# Designing a minibinder against a DUF4279 domain-containing protein

The target is a DUF4279 domain-containing protein from Pseudomonadota, possibly a single domain of it.

Target sequence: MSSLSVRTKSVSLTFRGFDLTAEEVVALVGVAASRLGNRGEPVKPGVKTRLTRSYAIFSLDFLNDYELCEMLPALLTHLGGVNHLCQLQSHIQPEFSEIHFDLPVAASDESQEGYLSTTVIADVFQLKASLSFGFF

Starting binder sequence: MTLREALYELFPDDPDAAEELFQLIVNSEGDEEDFEELFREYLNASPSGHLDRKSFRALRALREYVRARRQ

Structure prediction before any mutation:
Amino acid sequence: MSSLSVRTKSVSLTFRGFDLTAEEVVALVGVAASRLGNRGEPVKPGVKTRLTRSYAIFSLDFLNDYELCEMLPALLTHLGGVNHLCQLQSHIQPEFSEIHFDLPVAASDESQEGYLSTTVIADVFQLKASLSFGFF
Amino acid sequence: MTLREALYELFPDDPDAAEELFQLIVNSEGDEEDFEELFREYLNASPSGHLDRKSFRALRALREYVRARRQ
């Protein structure tokens, strides 16, 4: 199997569980979503399971030497800034706002230490977002 | 805990969704990232709808399964 990929760092913000269409949410944010879906649609073509919530995921990838503490600020800047996003969130009224980091560890001896500043933590709180990490 | 068991625990009120996801994983080619994305799509179908302890347990089972079958 020659399809092995080098997985990179990423951070995402997901709005999930809103009454607008996912396309309307993307238009409000003004940046392309990595993935979106609408309530009532199949999870993927050809399956019976249907989404109970609309969602939109906005993601950025980073080189592995990019500092963890800078990843969320870069994403938030890319999306128009935390104040802009908070105003949109009030309009969108998602049930969930989720910030998720993907941090690859399995293919390397490379250190995976990092930190989140108090400013970053405050932004997460201001967005009313959960914060989660996947270490790969 | 097996992957099937973890998925059924995650979707206790929708065993058809759990089985559907399991069959997609075991019958498809893909890497960990592909199957984690599919898993997250199925979380969007779940009433609980977000990452939590059960979902992380299921993700671990998924990773273990995918890594084991590559051997």

All structures here are computed, and every outcome is a prediction drawn from a modeled interface rather than a measurement.

## 1. S46->L

S46->L comes out far ahead of the starting design in the prediction and becomes the running best. Position 46 lies in the loop after binder helix 3. With serine, its backbone hydrogen-bonds to target R53; with leucine, the partner is target T52. Nearby, binder N44 gains a hydrogen bond to target Y55 and loses its backbone bond to target T52. These small exchanges do not explain so large a gain, though leucine may help by changing how the loop sits.

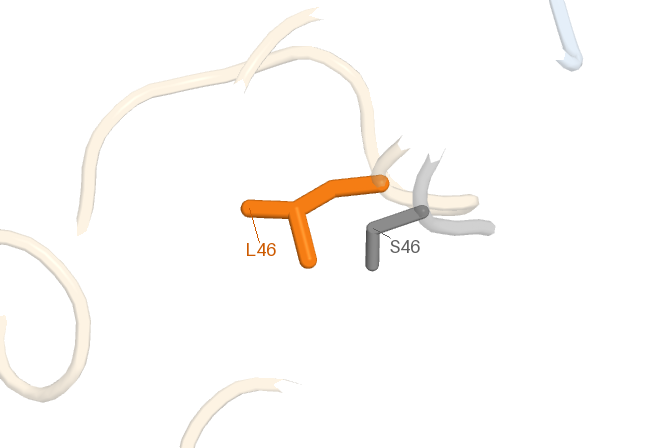
S46->L, with the old side chain gray and the new one orange; target residues, blue in these close-ups, are too distant to be drawn here. Here and below, any dashes link polar atoms that lie close in one sampled model; only those that persist from model to model count as bonds in the text.

## 2. L38->W/R67->I

This pair falls far behind the running best in the prediction and is dropped. In the running best, L38 on binder helix 3 packs against target K44, while R67 on helix 4 makes no steady contact. The variant cannot be placed on the target with confidence. Tryptophan may be too bulky for the space beside target K44, but an effect of R67->I on the binder itself cannot be excluded.

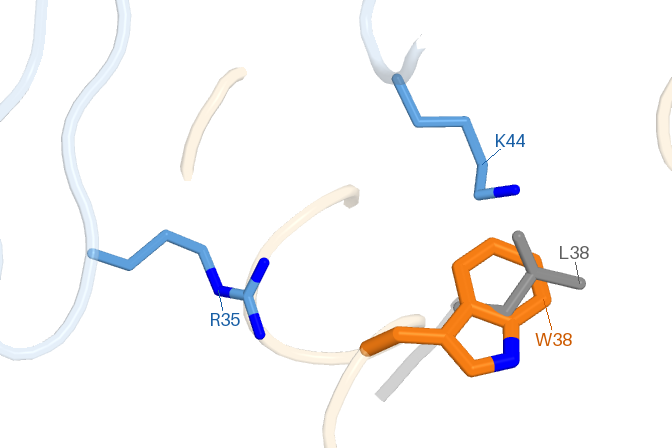
L38->W near target R35 and K44, with the variant laid onto the earlier design's pose.

## 3. N44->Y/R63->L

The prediction puts N44->Y/R63->L behind, so neither mutation is kept. Binder N44, at the end of helix 3, hydrogen-bonds to target R16 and Y55. Tyrosine gives up those bonds, instead packing against target R16, Y55 and I57 and making a backbone bond to target T52. On binder helix 4, L63 still rests on target F136 but lacks arginine's hydrogen bond to the backbone of target F135. Binder E36 also ends up near the like-charged target D102. Extra packing apparently fails to repay these polar costs, which cannot be assigned to one mutation.

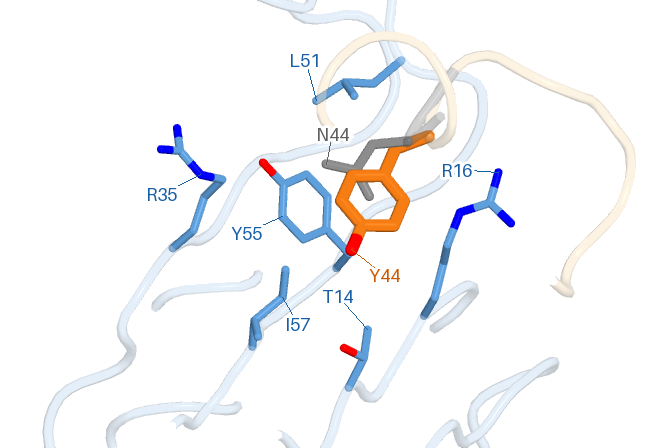
N44->Y among target T14, R16, R35, L51, Y55 and I57.

## 4. E32->K/E37->P

E32->K/E37->P also comes out behind in the prediction and is set aside. Both sites are on binder helix 3. Position 32 has no steady target contact with either side chain, whereas E37 forms a salt bridge with target R35, which proline only grazes. The salt bridge from binder E36 to target R7 disappears too, as does the backbone bond from binder A45 to target T52. Proline removes a charge and tends to distort helices, making it the likelier cause, although it is not tested alone.

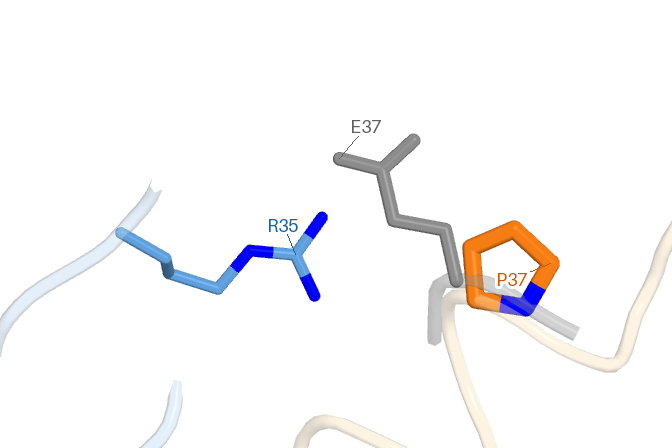
E37->P beside target R35.

## 5. N44->E/G49->P

With N44->E/G49->P, the design comes out ahead in the prediction and becomes the running best. Binder N44 offers hydrogen bonds to target R16 and Y55. Glutamate instead forms salt bridges with target R16 and R53, packs against target R16 and Y55, and makes backbone hydrogen bonds with target T52 and R53. In the binder loop, G49 only brushes the surface, while proline packs against target R16, R53 and F96.

Other contacts shift, including the loss of binder L38's packing on target K44. An acid suits the two arginines, and proline may both fill space and stiffen the loop, but this step cannot divide the credit.

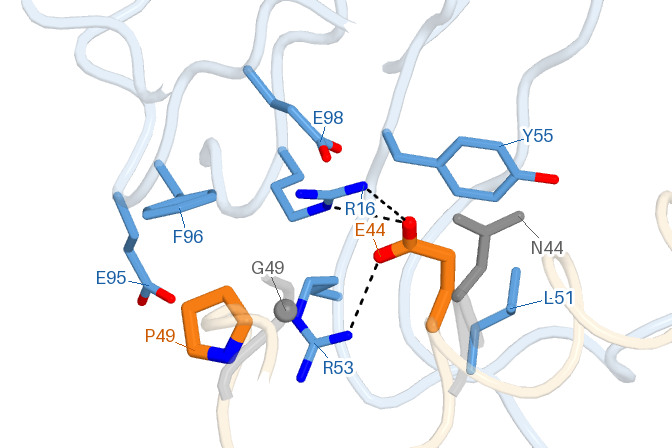
N44->E/G49->P with target R16, L51, R53, Y55, E95, F96 and E98.

## 6. E20->D/A45->S

E20->D/A45->S lands far behind in the prediction and is discarded. E20, on binder helix 2, packs against target V47 and K48 and hydrogen-bonds to the backbone of target K48 and T49, as well as to the T49 side chain. Binder A45 touches the same target loop only lightly. The variant has no reliable docked position. Aspartate keeps the charge but is one carbon shorter, so it may fail to reach these partners; the serine remains a possible contributor.

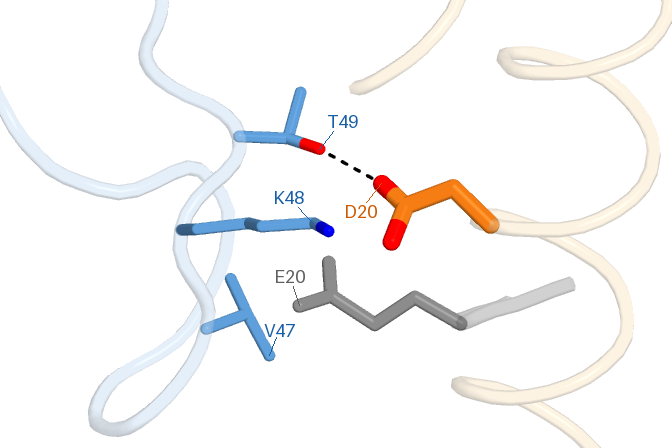
E20->D beside target V47, K48 and T49.

## 7. E44->N

Restoring asparagine with E44->N leaves the design behind in the prediction, and E44 stays. Binder N44 keeps the backbone bonds with target T52 and the packing on target Y55, but a hydrogen bond to target R16 replaces the salt bridges to target R16 and R53. The bridge from binder R40 to target D102 is also lost. Because P49 is retained, this step isolates a benefit of glutamate, probably its negative charge.

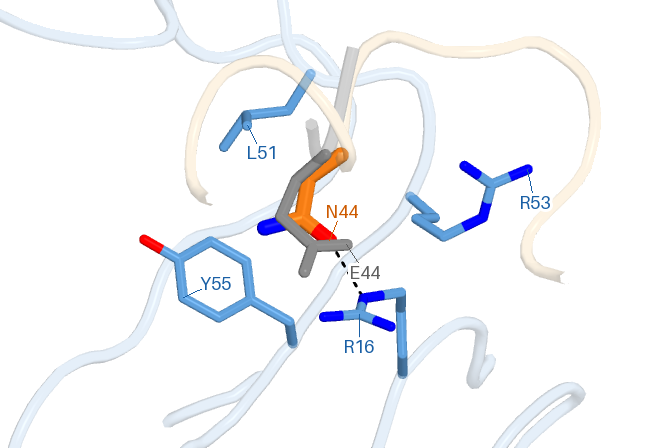
E44->N with target R16, L51, R53 and Y55.

## 8. E41->I

E41->I comes out ahead in the prediction and joins the running best. In the preceding design, E41 on binder helix 3 packs against target R35 without a steady salt bridge. Isoleucine keeps that packing and also reaches target V43. Binder L38 regains its contact with target K44, and binder E44 now packs on target L51.

The salt bridge from binder E32 to target R7 and the backbone bonds from binder L43 and S48 to target R53 are lost. The gain suggests that this site is better served by a nonpolar group against valine and the hydrocarbon stem of arginine.

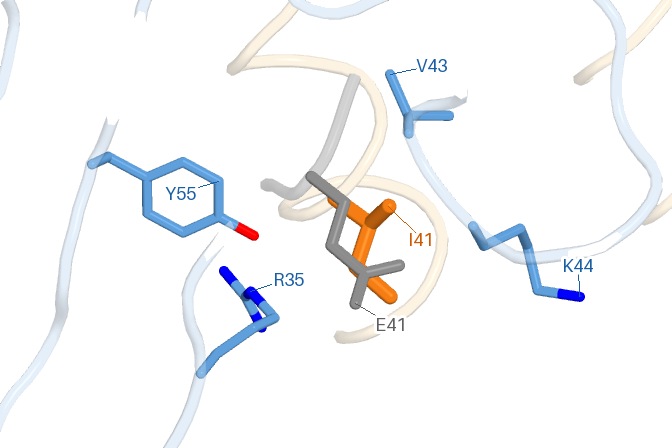
E41->I with target R35, V43, K44 and Y55.

## 9. E44->N

Tried with I41 in place, E44->N again comes out behind in the prediction and is not kept. The salt bridge to target R16 becomes a hydrogen bond, and packing on target L51 disappears, while the contacts with target T52 and Y55 persist. Glutamate is thus preferred in both backgrounds, plausibly for its charge and longer reach.

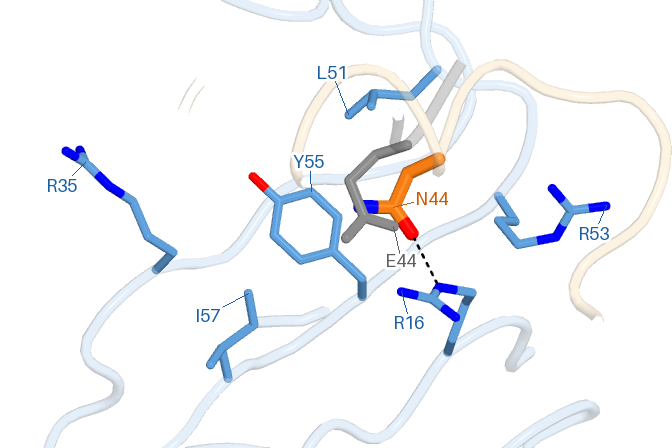
E44->N with target R16, R35, L51, R53, Y55 and I57.

## 10. R40->F

R40->F comes out about level in the prediction, so the running best keeps arginine. On binder helix 3, R40 forms a salt bridge with target D102 but also lies near the positive target R7. Phenylalanine has neither interaction and only skims target R35. Losing an attraction and a repulsion together may roughly cancel.

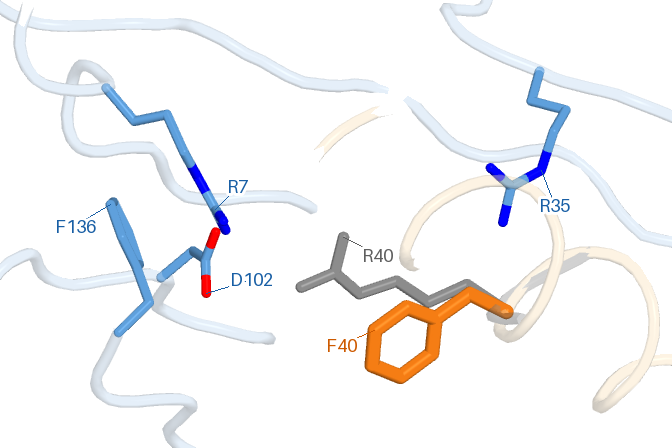
R40->F with target R7, R35, D102 and F136.

## 11. A45->D/P49->A

The prediction places A45->D/P49->A far behind, and both mutations are dropped. Where binder A45 makes only glancing contacts, aspartate hydrogen-bonds to target T52 and forms a salt bridge with target R53. Alanine at binder position 49, however, loses proline's packing on target R16, R53 and F96.

The whole binder shifts. It picks up some packing elsewhere, but E44 loses its salt bridge to target R16 and a backbone bond to target T52, and L38 leaves target K44. Either mutation could drive the shift, and the new salt bridge evidently does not compensate.

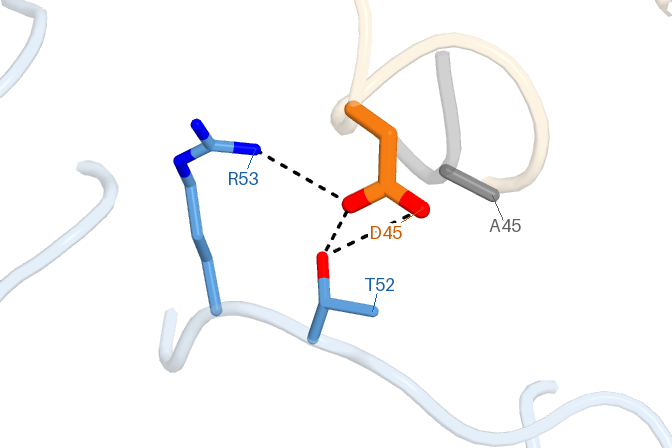
A45->D near target T52 and R53, with the old binder laid onto the new pose.

## 12. P49->G

On its own, P49->G comes out behind in the prediction, so proline remains. Glycine makes a backbone hydrogen bond to target R16 but gives up the packing against target R16, R53 and F96. Together with the E44->N reversions, this shows that both mutations from step 5 contribute. Proline's ring probably supplies contact surface and rigidity that glycine lacks.

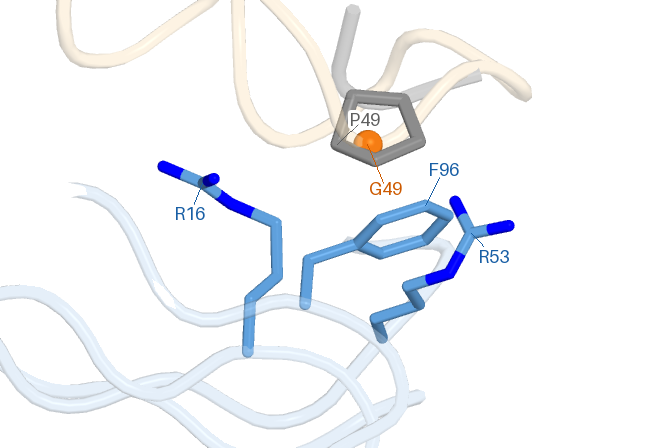
P49->G with target R16, R53 and F96.

## 13. D34->E

D34->E is neither ahead nor behind in the prediction and is not carried forward. Neither acid at this position on binder helix 3 makes a steady target contact. A longer side chain with the same charge seems to matter little without a partner.

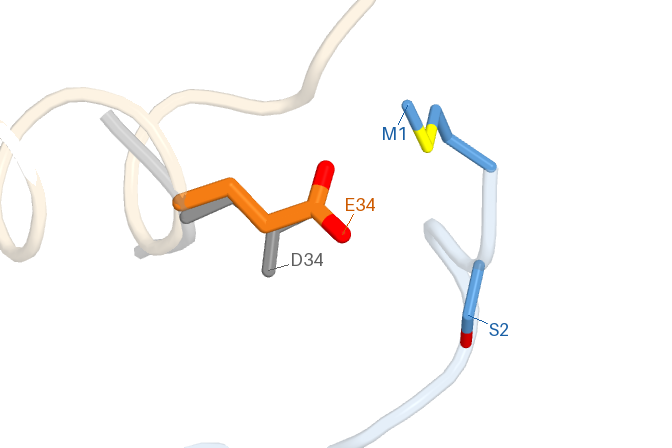
D34->E near target M1 and S2.

## 14. D34->N/R63->M

This pair comes out behind in the prediction, leaving the running best unchanged. Binder position 34 still has no steady contact. On binder helix 4, R63 packs against target F136, and methionine fails to hold that contact. The loss points toward R63->M, since arginine can lie favorably against an aromatic ring, but removing the charge at position 34 may also matter.

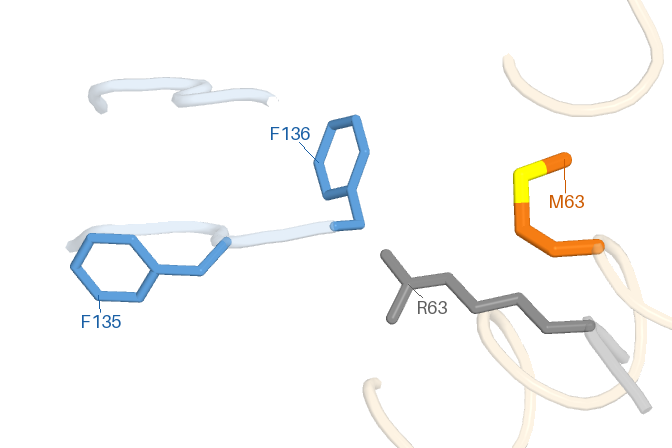
R63->M beside target F135 and F136.

## 15. A45->S

A45->S comes out roughly even in the prediction, and alanine is retained. At the end of binder helix 3, both small residues lightly touch target V43, T49, R50 and T52, with serine also brushing target L51. This tolerance suggests that E20->D caused the large setback in step 6, although that variant did not yet carry I41.

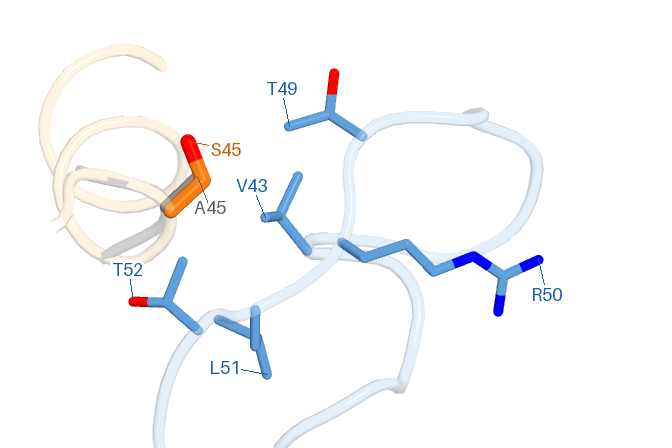
A45->S with target V43, T49, R50, L51 and T52.

## 16. H50->E

H50->E falls behind in the prediction and is not adopted. Histidine and glutamate in the binder loop both pack against target F96, and binder S48 even gains a backbone bond to target R53. The contacts do not explain the decline, though histidine's ring may suit the aromatic surface better than a carboxylate does.

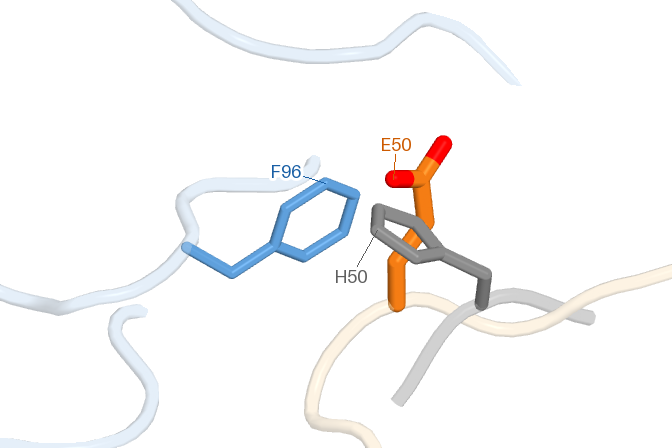
H50->E beside target F96.

## 17. L46->T

L46->T comes out far behind in the prediction, so leucine stays. Threonine preserves the binder loop's backbone bonds to target T52 and R53. Binder P49 gains a backbone bond to target R16, while binder R63 moves near the like-charged target R7. These changes hardly account for the size of the drop. Serine and threonine both do much worse than leucine here, suggesting that a larger nonpolar side chain supports the loop's shape better than a small polar one.

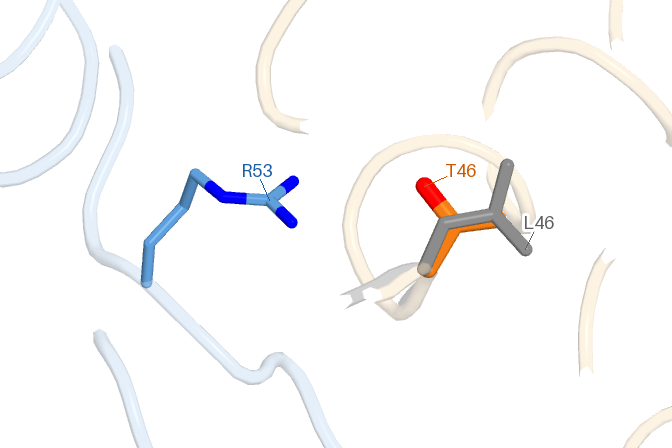
L46->T near target R53.

## What the predictions favor

The best design overall carries E41->I/N44->E/S46->L/G49->P and comes out far ahead of the start, with a confidently predicted interface.

Final binder sequence: MTLREALYELFPDDPDAAEELFQLIVNSEGDEEDFEELFRIYLEALPSPHLDRKSFRALRALREYVRARRQ

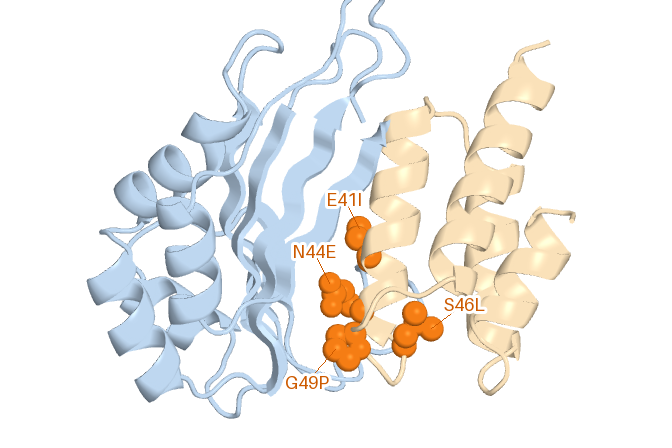
The whole final complex, with the target pale blue, the binder pale orange and the side chains that differ from the start as orange spheres.

The predictions favor a binder that follows the target loop from V43 to R53 and reaches the neighboring R16, Y55 and F96. The clearest preferences lie at the end of binder helix 3 and in the loop after it. Position 41 favors nonpolar isoleucine against target R35 and V43, and position 44 favors glutamate paired with target R16. Leucine is strongly preferred at 46, although its contacts there run through the backbone. Proline at 49 and histidine at 50 cover target F96.

Evidence from paired mutations, which is less certain, favors keeping binder E20 for its reach to target K48 and T49, L38 against target K44, and R63 against target F136. Binder position 45 accepts alanine or serine, position 34 accepts either acid, and position 40 tolerates losing its salt bridge.

The predictions argue against small polar residues at binder position 46, asparagine at 44, glycine at 49 and glutamate at 50. More tentatively, they disfavor a shorter acid at 20, a bulky ring at 38, proline at 37 within helix 3, and aspartate at 45 combined with the loss of P49.